# Designing a minibinder against an Idiomarinaceae DUF4168 protein

The target was a DUF4168 domain-containing protein from Idiomarinaceae.

Target sequence: MKRTMIASLMAAMFATAPALAQQSEADQQAAAQAQMEQMANAEITDEHIEKFVVALDEIETINESFVAQLESVESQEEAQQLQIEAQREMVSAVEEAGLSVEEYNTVAYRMQSDPEIRDAVEAEREEQESDS

Starting binder, 70 residues: SRRERRRRALRRIVNIIFKNSPPYPPEGLSPAARRELSELAERILDEYGVEGADRILFEAIIHMLLNPPQ

Predicted structure:
Amino acid sequence: MKRTMIASLMAAMFATAPALAQQSEADQQAAAQAQMEQMANAEITDEHIEKFVVALDEIETINESFVAQLESVESQEEAQQLQIEAQREMVSAVEEAGLSVEEYNTVAYRMQSDPEIRDAVEAEREEQESDS
Amino acid sequence: SRRERRRRALRRIVNIIFKNSPPYPPEGLSPAARRELSELAERILDEYGVEGADRILFEAIIHMLLNPPQ
């Protein structure tokens, strides 16, 4: 179901968002812990949810195109280029929807543990589909 | 046909990884989750009869998907 894919997509394609090669391992772990605590406690508004759903719909379209392109690759290098391009397109879709990548990842993270956020995303998704 | 089996297998694998890759923790999928998804992907390759050079390529793609660049 599209809703099940919604929950899964949000994390994998943005795993590189905090990639800063210059930090020490200890600093990187502390930053990751602080980010988790920030996301767990962040305020998520109705506006965040609306924009999140807009972004996610486009991200699903990008994933479908990515899968179609992978079907004809002949090398690992070609597949890597397609993945990089898809990630860039997904980041652009998030920003065009009016969210930072951090805000997008925050909603995605909260859906894992917060049924109210999960329900709000699902309700917004249904509302946007019925408006079509 | 081999092309159709290749296409179906890859589509199913990519979508399963897409569906099951959590946003968190920051270091990506846990080793256990990565192993489970890898094993599932291998079973899908078996189910669709993906062998030979196609299998080698698809296993590299699976590894790429399960270990995204930082």

All structures and binding outcomes here are computer predictions, and none was measured.

## Helix 1 and the loop that follows it

The first round made R7A and L10V in the binder's helix 1, and honestly, the double mutant looked like an improvement in predicted binding. Ala7 still met the target's Glu71, while Val10 kept the target's Leu70 but let go of Glu71. The binder shifted, its Arg6 hydrogen-bonding to the Glu71 backbone and its Val14 and Phe58 reaching the target's Leu70 and Val73. Smaller side chains may have let it settle differently, though neither mutation could be credited alone. This became the template, the best design so far and the basis for further rounds.

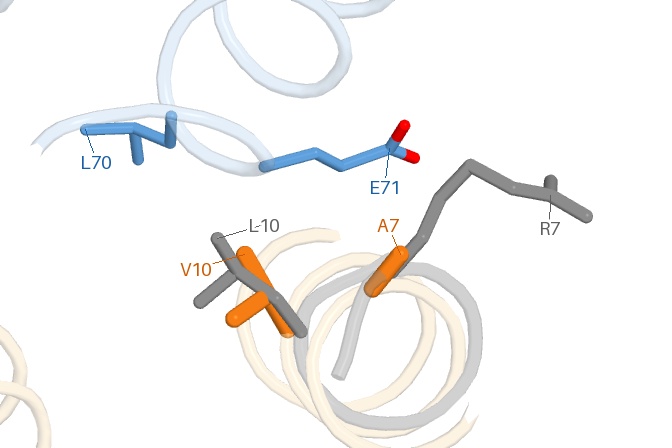
L10V and R7A beside the target's Leu70 and Glu71, with old side chains gray, new ones orange and target residues blue. Throughout, dashed lines are the polar contacts of just the one model drawn; the text follows the consensus of the predictions, so the two can differ.

P25S, in the loop after helix 1, was likely a wash for binding. Pro25 had rested against the target's Val101, and serine found no lasting partner, so that contact was apparently worth little. The template stayed as it was.

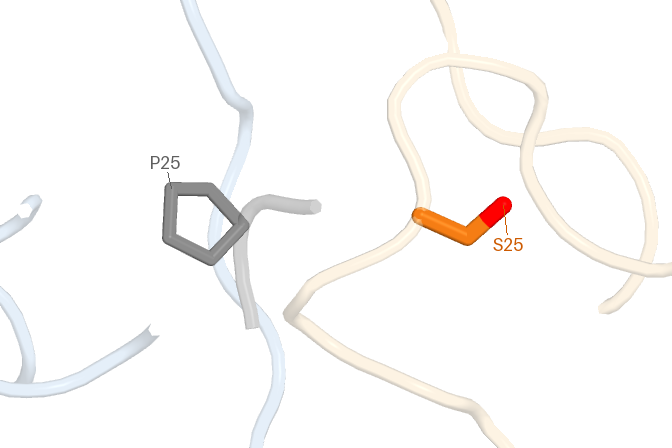
P25S, with the old binder laid onto the new pose and no target residue near enough to draw.

Round three combined F18L, P25L, E27A and A32E, and predicted target engagement improved. Leu25 lay against the target's Met90, Val91, Val94 and Tyr104, and its backbone hydrogen-bonded to Asn105. As the pose adjusted, the binder's Pro23 gained a backbone hydrogen bond to Tyr104, although its Arg6 and Asn15 lost their hydrogen bonds. Leu18 kept the target's Asn63 but gave up Ile59, and neither Ala27 nor Glu32 made steady contact. Leucine filling a hydrophobic patch seemed the likeliest explanation, but it was never tested alone. All four mutations entered the template.

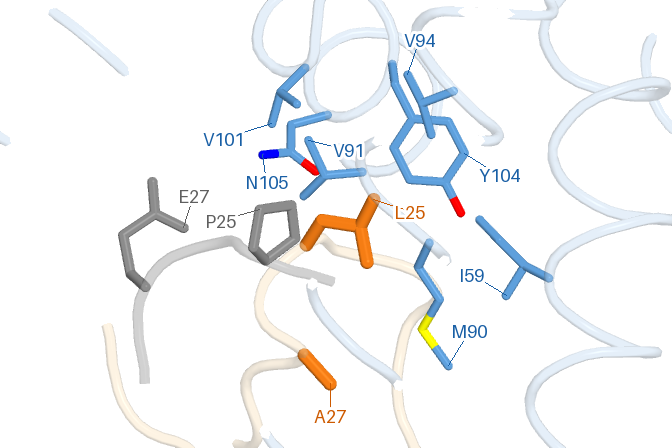
P25L and E27A, with target residues including Met90, Val91, Val94, Tyr104 and Asn105.

Next came A7G, L18K, P22V and A60W, a set thought to leave the binder far less able to bind. Trp60, in helix 3, hydrogen-bonded to the target's Gln76 and spread over Ala79 and Gln80, while Val22 reached the target's Ala108 and Tyr109. But the binder moved: Lys18 only grazed the target's Asn63, and Val14 and Asn15 came away from Leu70 and Val67. The new contacts may not have paid for loosening helix 1, which glycine could also have destabilized. The set was dropped.

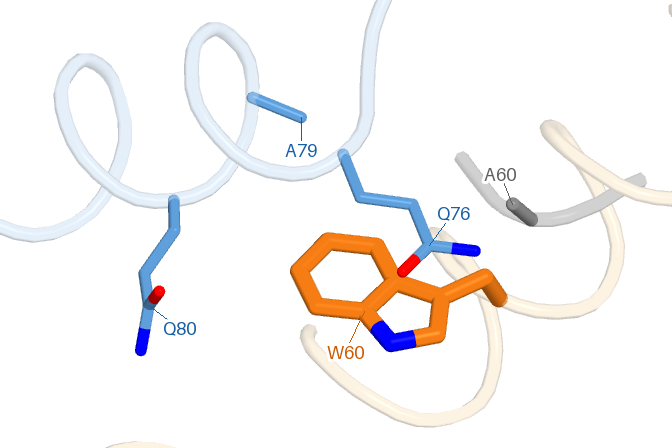
A60W beside the target's Gln76, Ala79 and Gln80.

V10M, back in helix 1, made for a better binder in the prediction. Methionine touched the same target residues as valine had in the template, Leu70 and Glu71, so the contacts did not explain the gain. Its flexible chain may have fitted that surface more closely, and it is also more comfortable in a helix than β-branched valine. Met10 was carried forward.

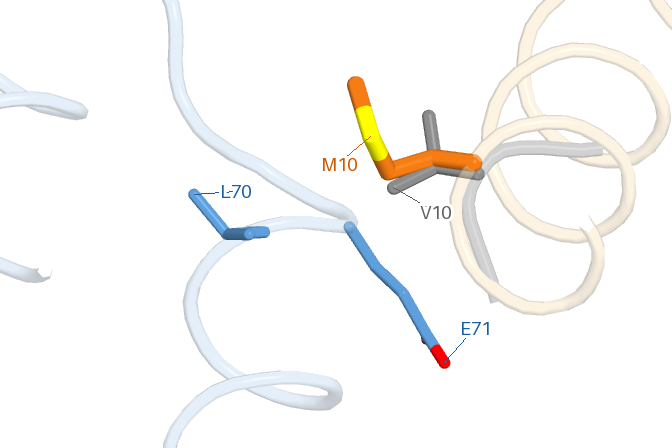
V10M beside the target's Leu70 and Glu71.

## The loop and the margins of the interface

When introduced into the loop, P26G impaired predicted binding. Pro26 had only brushed the target's Gln87, and glycine brushed the target's Phe14 and Ala15 instead. More telling, the pose changed and the neighboring Leu25 lost the target's Val94, picking up Val101. The rigid proline probably helped aim that leucine into its patch, and the template kept it.

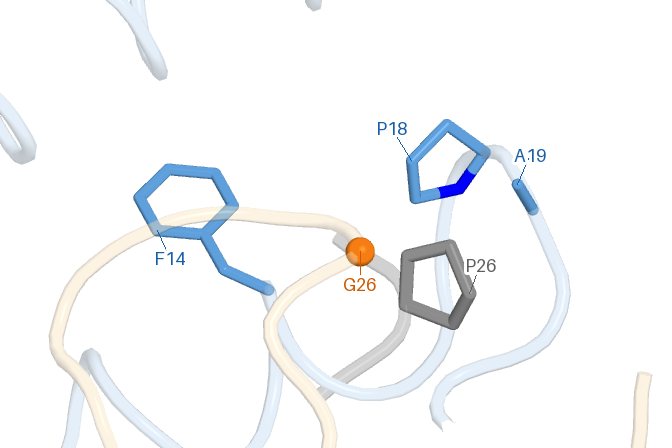
P26G with the target's Phe14, Pro18 and Ala19, the old binder laid onto the new pose.

Farther along the loop, the S30P mutant honestly looked like a wash in the prediction. Neither serine nor proline held a steady contact with the target, and the position seemed to tolerate the stiffer backbone without profiting from it. Ser30 remained.

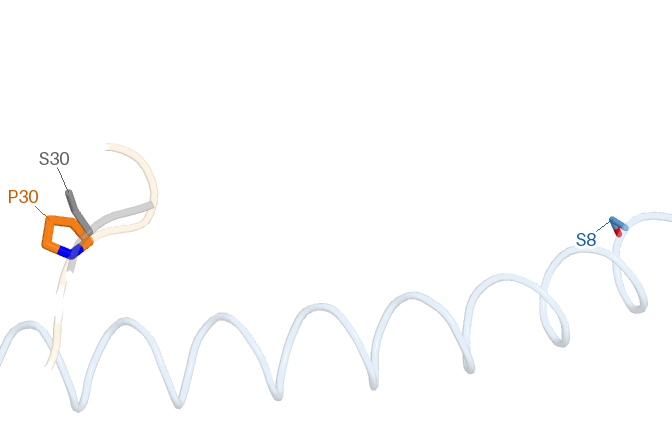
S30P near the target's Ser8.

A7Y, early in helix 1, was likely a setback for binding. Alanine had only skimmed the target's Glu71, whereas tyrosine leaned on both Glu71 and Ser72. Meanwhile the binder's Met10 lost the target's Leu70, and its Arg11 lost Val67. The ring seemed to buy contact with a polar rim at the expense of hydrophobic packing farther along the helix, so Ala7 stayed.

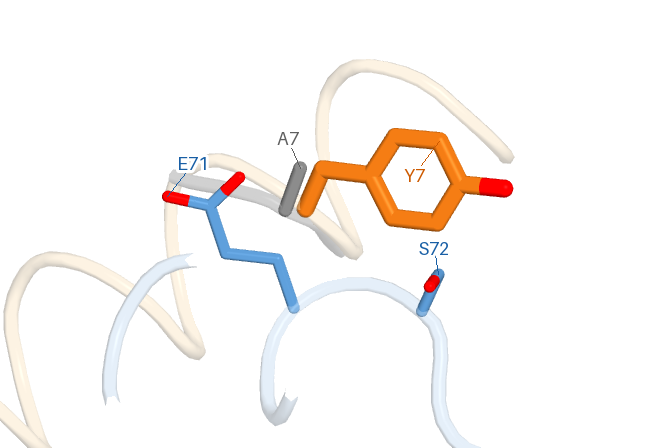
A7Y beside the target's Glu71 and Ser72.

Round nine brought R11K, P22Q, P26V and A60L together, and predicted engagement fell sharply. The variant could not be placed reliably on the target, leaving only the old contacts to reason from. Arg11 had lain across the target's Val67 and formed a salt bridge with Glu71, and Ala60 had sat against the target's Gln76. Lysine keeps the charge but lacks arginine's broad guanidinium group, and the loop had also lost two prolines. Any of these changes could have mattered, and none was kept.

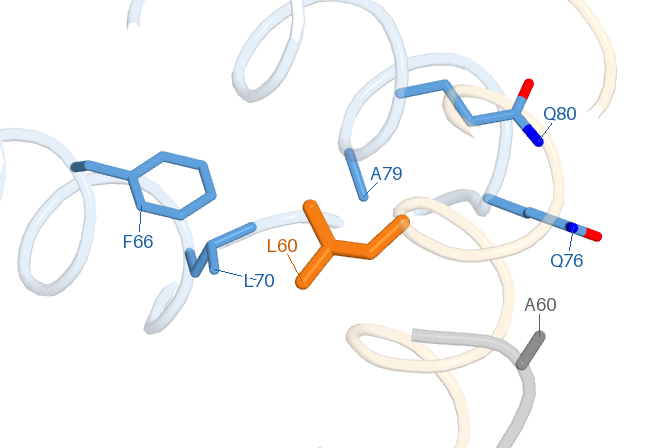
A60L with the target's Phe66, Leu70, Gln76, Ala79 and Gln80, the variant laid onto the earlier pose.

The K19N and P23F variant was expected to be much less able to bind. Lys19 had no steady partner, and asparagine merely grazed the target's Met5 and Leu9. Phe23 reached the target's Leu9, Ala108 and Met111, but without the backbone hydrogen bond that Pro23 had made to Tyr104. The binder shifted, and its Leu25 again left the target's Val94. Loop geometry may have mattered more than extra hydrophobic surface, though the two mutations were not separated. The template was unchanged.

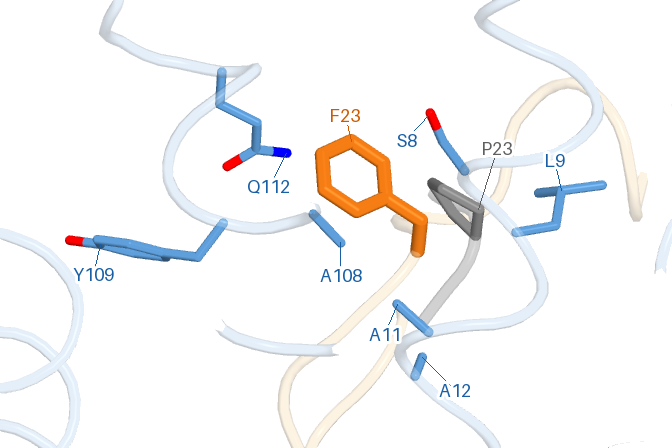
P23F with target residues including Leu9, Ala108, Tyr109 and Gln112.

N20V, at the end of helix 1, made for a far worse binder in the model. Neither residue steadily touched the target, yet the pose moved, and the binder's Asn15, Pro23 and Tyr24 lost their contacts with the target's Val67, Tyr104 and Ala108, respectively. The effect was presumably indirect: asparagine readily adopts the backbone angles that end a helix, and valine may have misdirected the loop beyond it. Asn20 was retained.

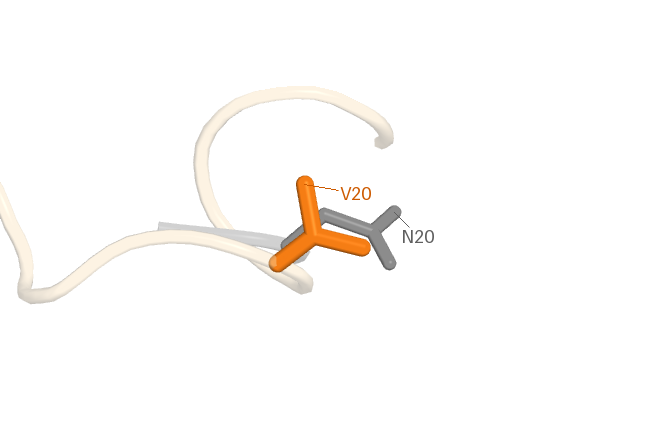
N20V, with the old binder laid onto the new pose and no target residue within drawing range.

## The contact faces of helices 1 and 3

Introduced together, L18E and L57I severely impaired predicted binding, and no trustworthy arrangement of the complex emerged. Leu18 had rested on the target's Asn63, and Leu57, in helix 3, on the target's Glu74, Ser75 and Gln76. Glutamate may have been costly to bury, or isoleucine's branching may have spoiled the fit. Both leucines stayed in the template.

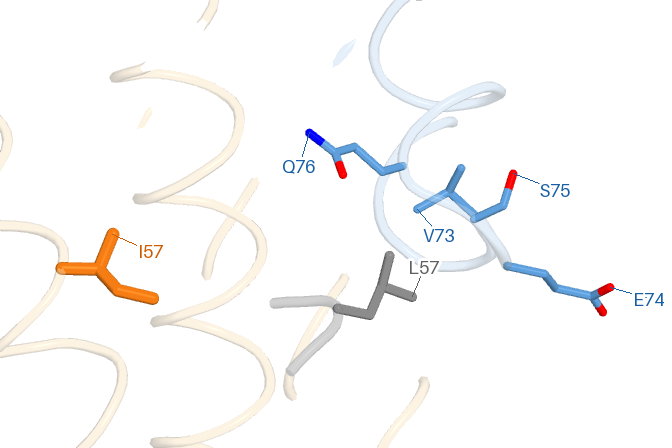
L57I with the target's Val73, Glu74, Ser75 and Gln76, the variant laid onto the earlier pose.

The V14A mutant, in the middle of helix 1, honestly looked like an improvement in predicted binding. Valine had touched the target's Val67 and Leu70. Alanine kept only Val67, but the binder's Leu65, from helix 3, now reached Leu70. Trimming the side chain may have let the two helices close around that target leucine, and alanine also favors a helix. Ala14 joined the template.

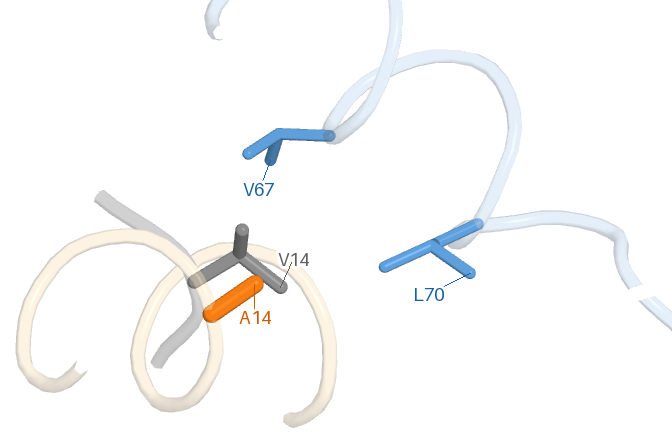
V14A beside the target's Val67 and Leu70.

The combination of L18A, P22E, P23L and L57M was likely a major setback for binding. Ala18 kept the target's Asn63 but lost Phe66, and Met57 lost the target's Gln76. In the shifted pose, Leu23 made only glancing contacts and gave up the backbone hydrogen bond to the target's Tyr104. Glu22 took over that bond and reached Ile59, but its charge sat near the target's Glu60. Repulsion and thinner packing were both plausible causes, and the set was discarded.

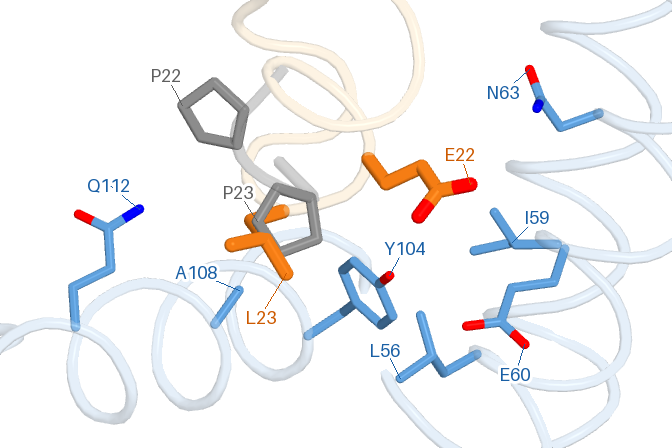
P23L and P22E, with target residues including Ile59, Glu60, Tyr104 and Ala108.

With A14I and the loop mutation L29Q, predicted engagement was greatly reduced. Ile14 added the target's Leu70 to its Val67 contact, but the binder moved, its Met10 and Leu65 both losing Leu70 and its Leu18 leaving Asn63. This fitted the idea that bulk at position 14 crowds out better contacts. Still, Leu29, which had only brushed the target's Ala11, might have been supporting the binder's fold, so glutamine there could have shared the blame. Neither mutation was adopted.

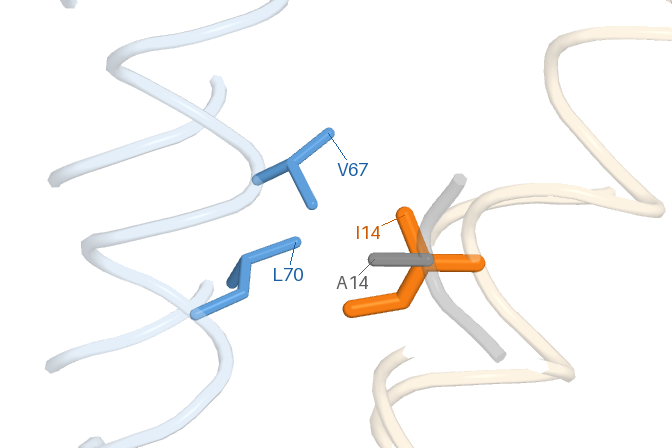
A14I beside the target's Val67 and Leu70.

I61F, in helix 3, was thought to leave the binder far less able to bind. Ile61 had fitted against the target's small Ala79, whereas the mutant could not be positioned with any confidence. There was probably no room for a rigid aromatic ring, and Ile61 stayed.

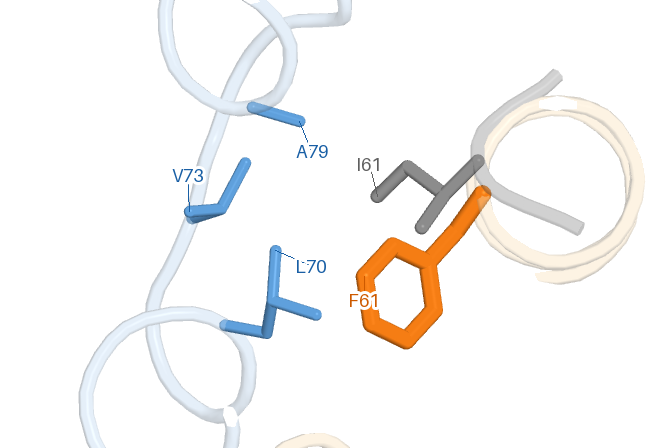
I61F with the target's Leu70, Val73 and Ala79, the variant laid onto the earlier pose.

## The interface as a whole

The best design was the template left by V14A. It differed from the start by R7A, L10M, V14A, F18L, P25L, E27A and A32E, and was predicted to bind far better, with a confidently modelled interface.

Final binder: SRRERRARAMRRIANIILKNSPPYLPAGLSPEARRELSELAERILDEYGVEGADRILFEAIIHMLLNPPQ

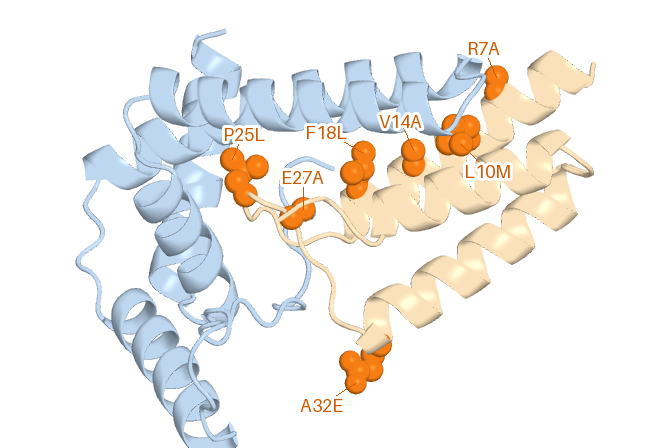
The final complex, with the target pale blue, the binder pale orange and side chains that differ from the start as orange spheres.

Along the target's Asn63 to Glu71 stretch, the predictions favored close, uncrowded packing from helix 1: flexible Met10 over Leu70, a small Ala14 against Val67, and a small residue at position 7. The final design also kept Arg11 paired with the target's Glu71 and Leu18 against Asn63 and Phe66, although replacements for those two were tested only in combinations.

At the target's Met90, Val94 and Tyr104 patch, the favored design offered an aliphatic Leu25, with the backbones of Pro23 and Leu25 hydrogen-bonding to the target's Tyr104 and Asn105, and Tyr24 lying against Ala108 and Tyr109. The predictions also favored keeping the binder's Asn20 and Pro26, which seemed to shape this loop while making little or no contact themselves.

Helix 3 covered the target's Glu74 to Gln83 region with Leu57, Ala60, Ile61 and Met64, while its Leu65 met Phe66 and Leu70. The predictions argued against aromatic bulk at binder positions 7 and 61 and, less certainly, against larger residues at 14 and 60, charge at 18, or replacing the prolines at 22 and 23. Overall, they favored side chains that fitted without displacing their neighbors' contacts.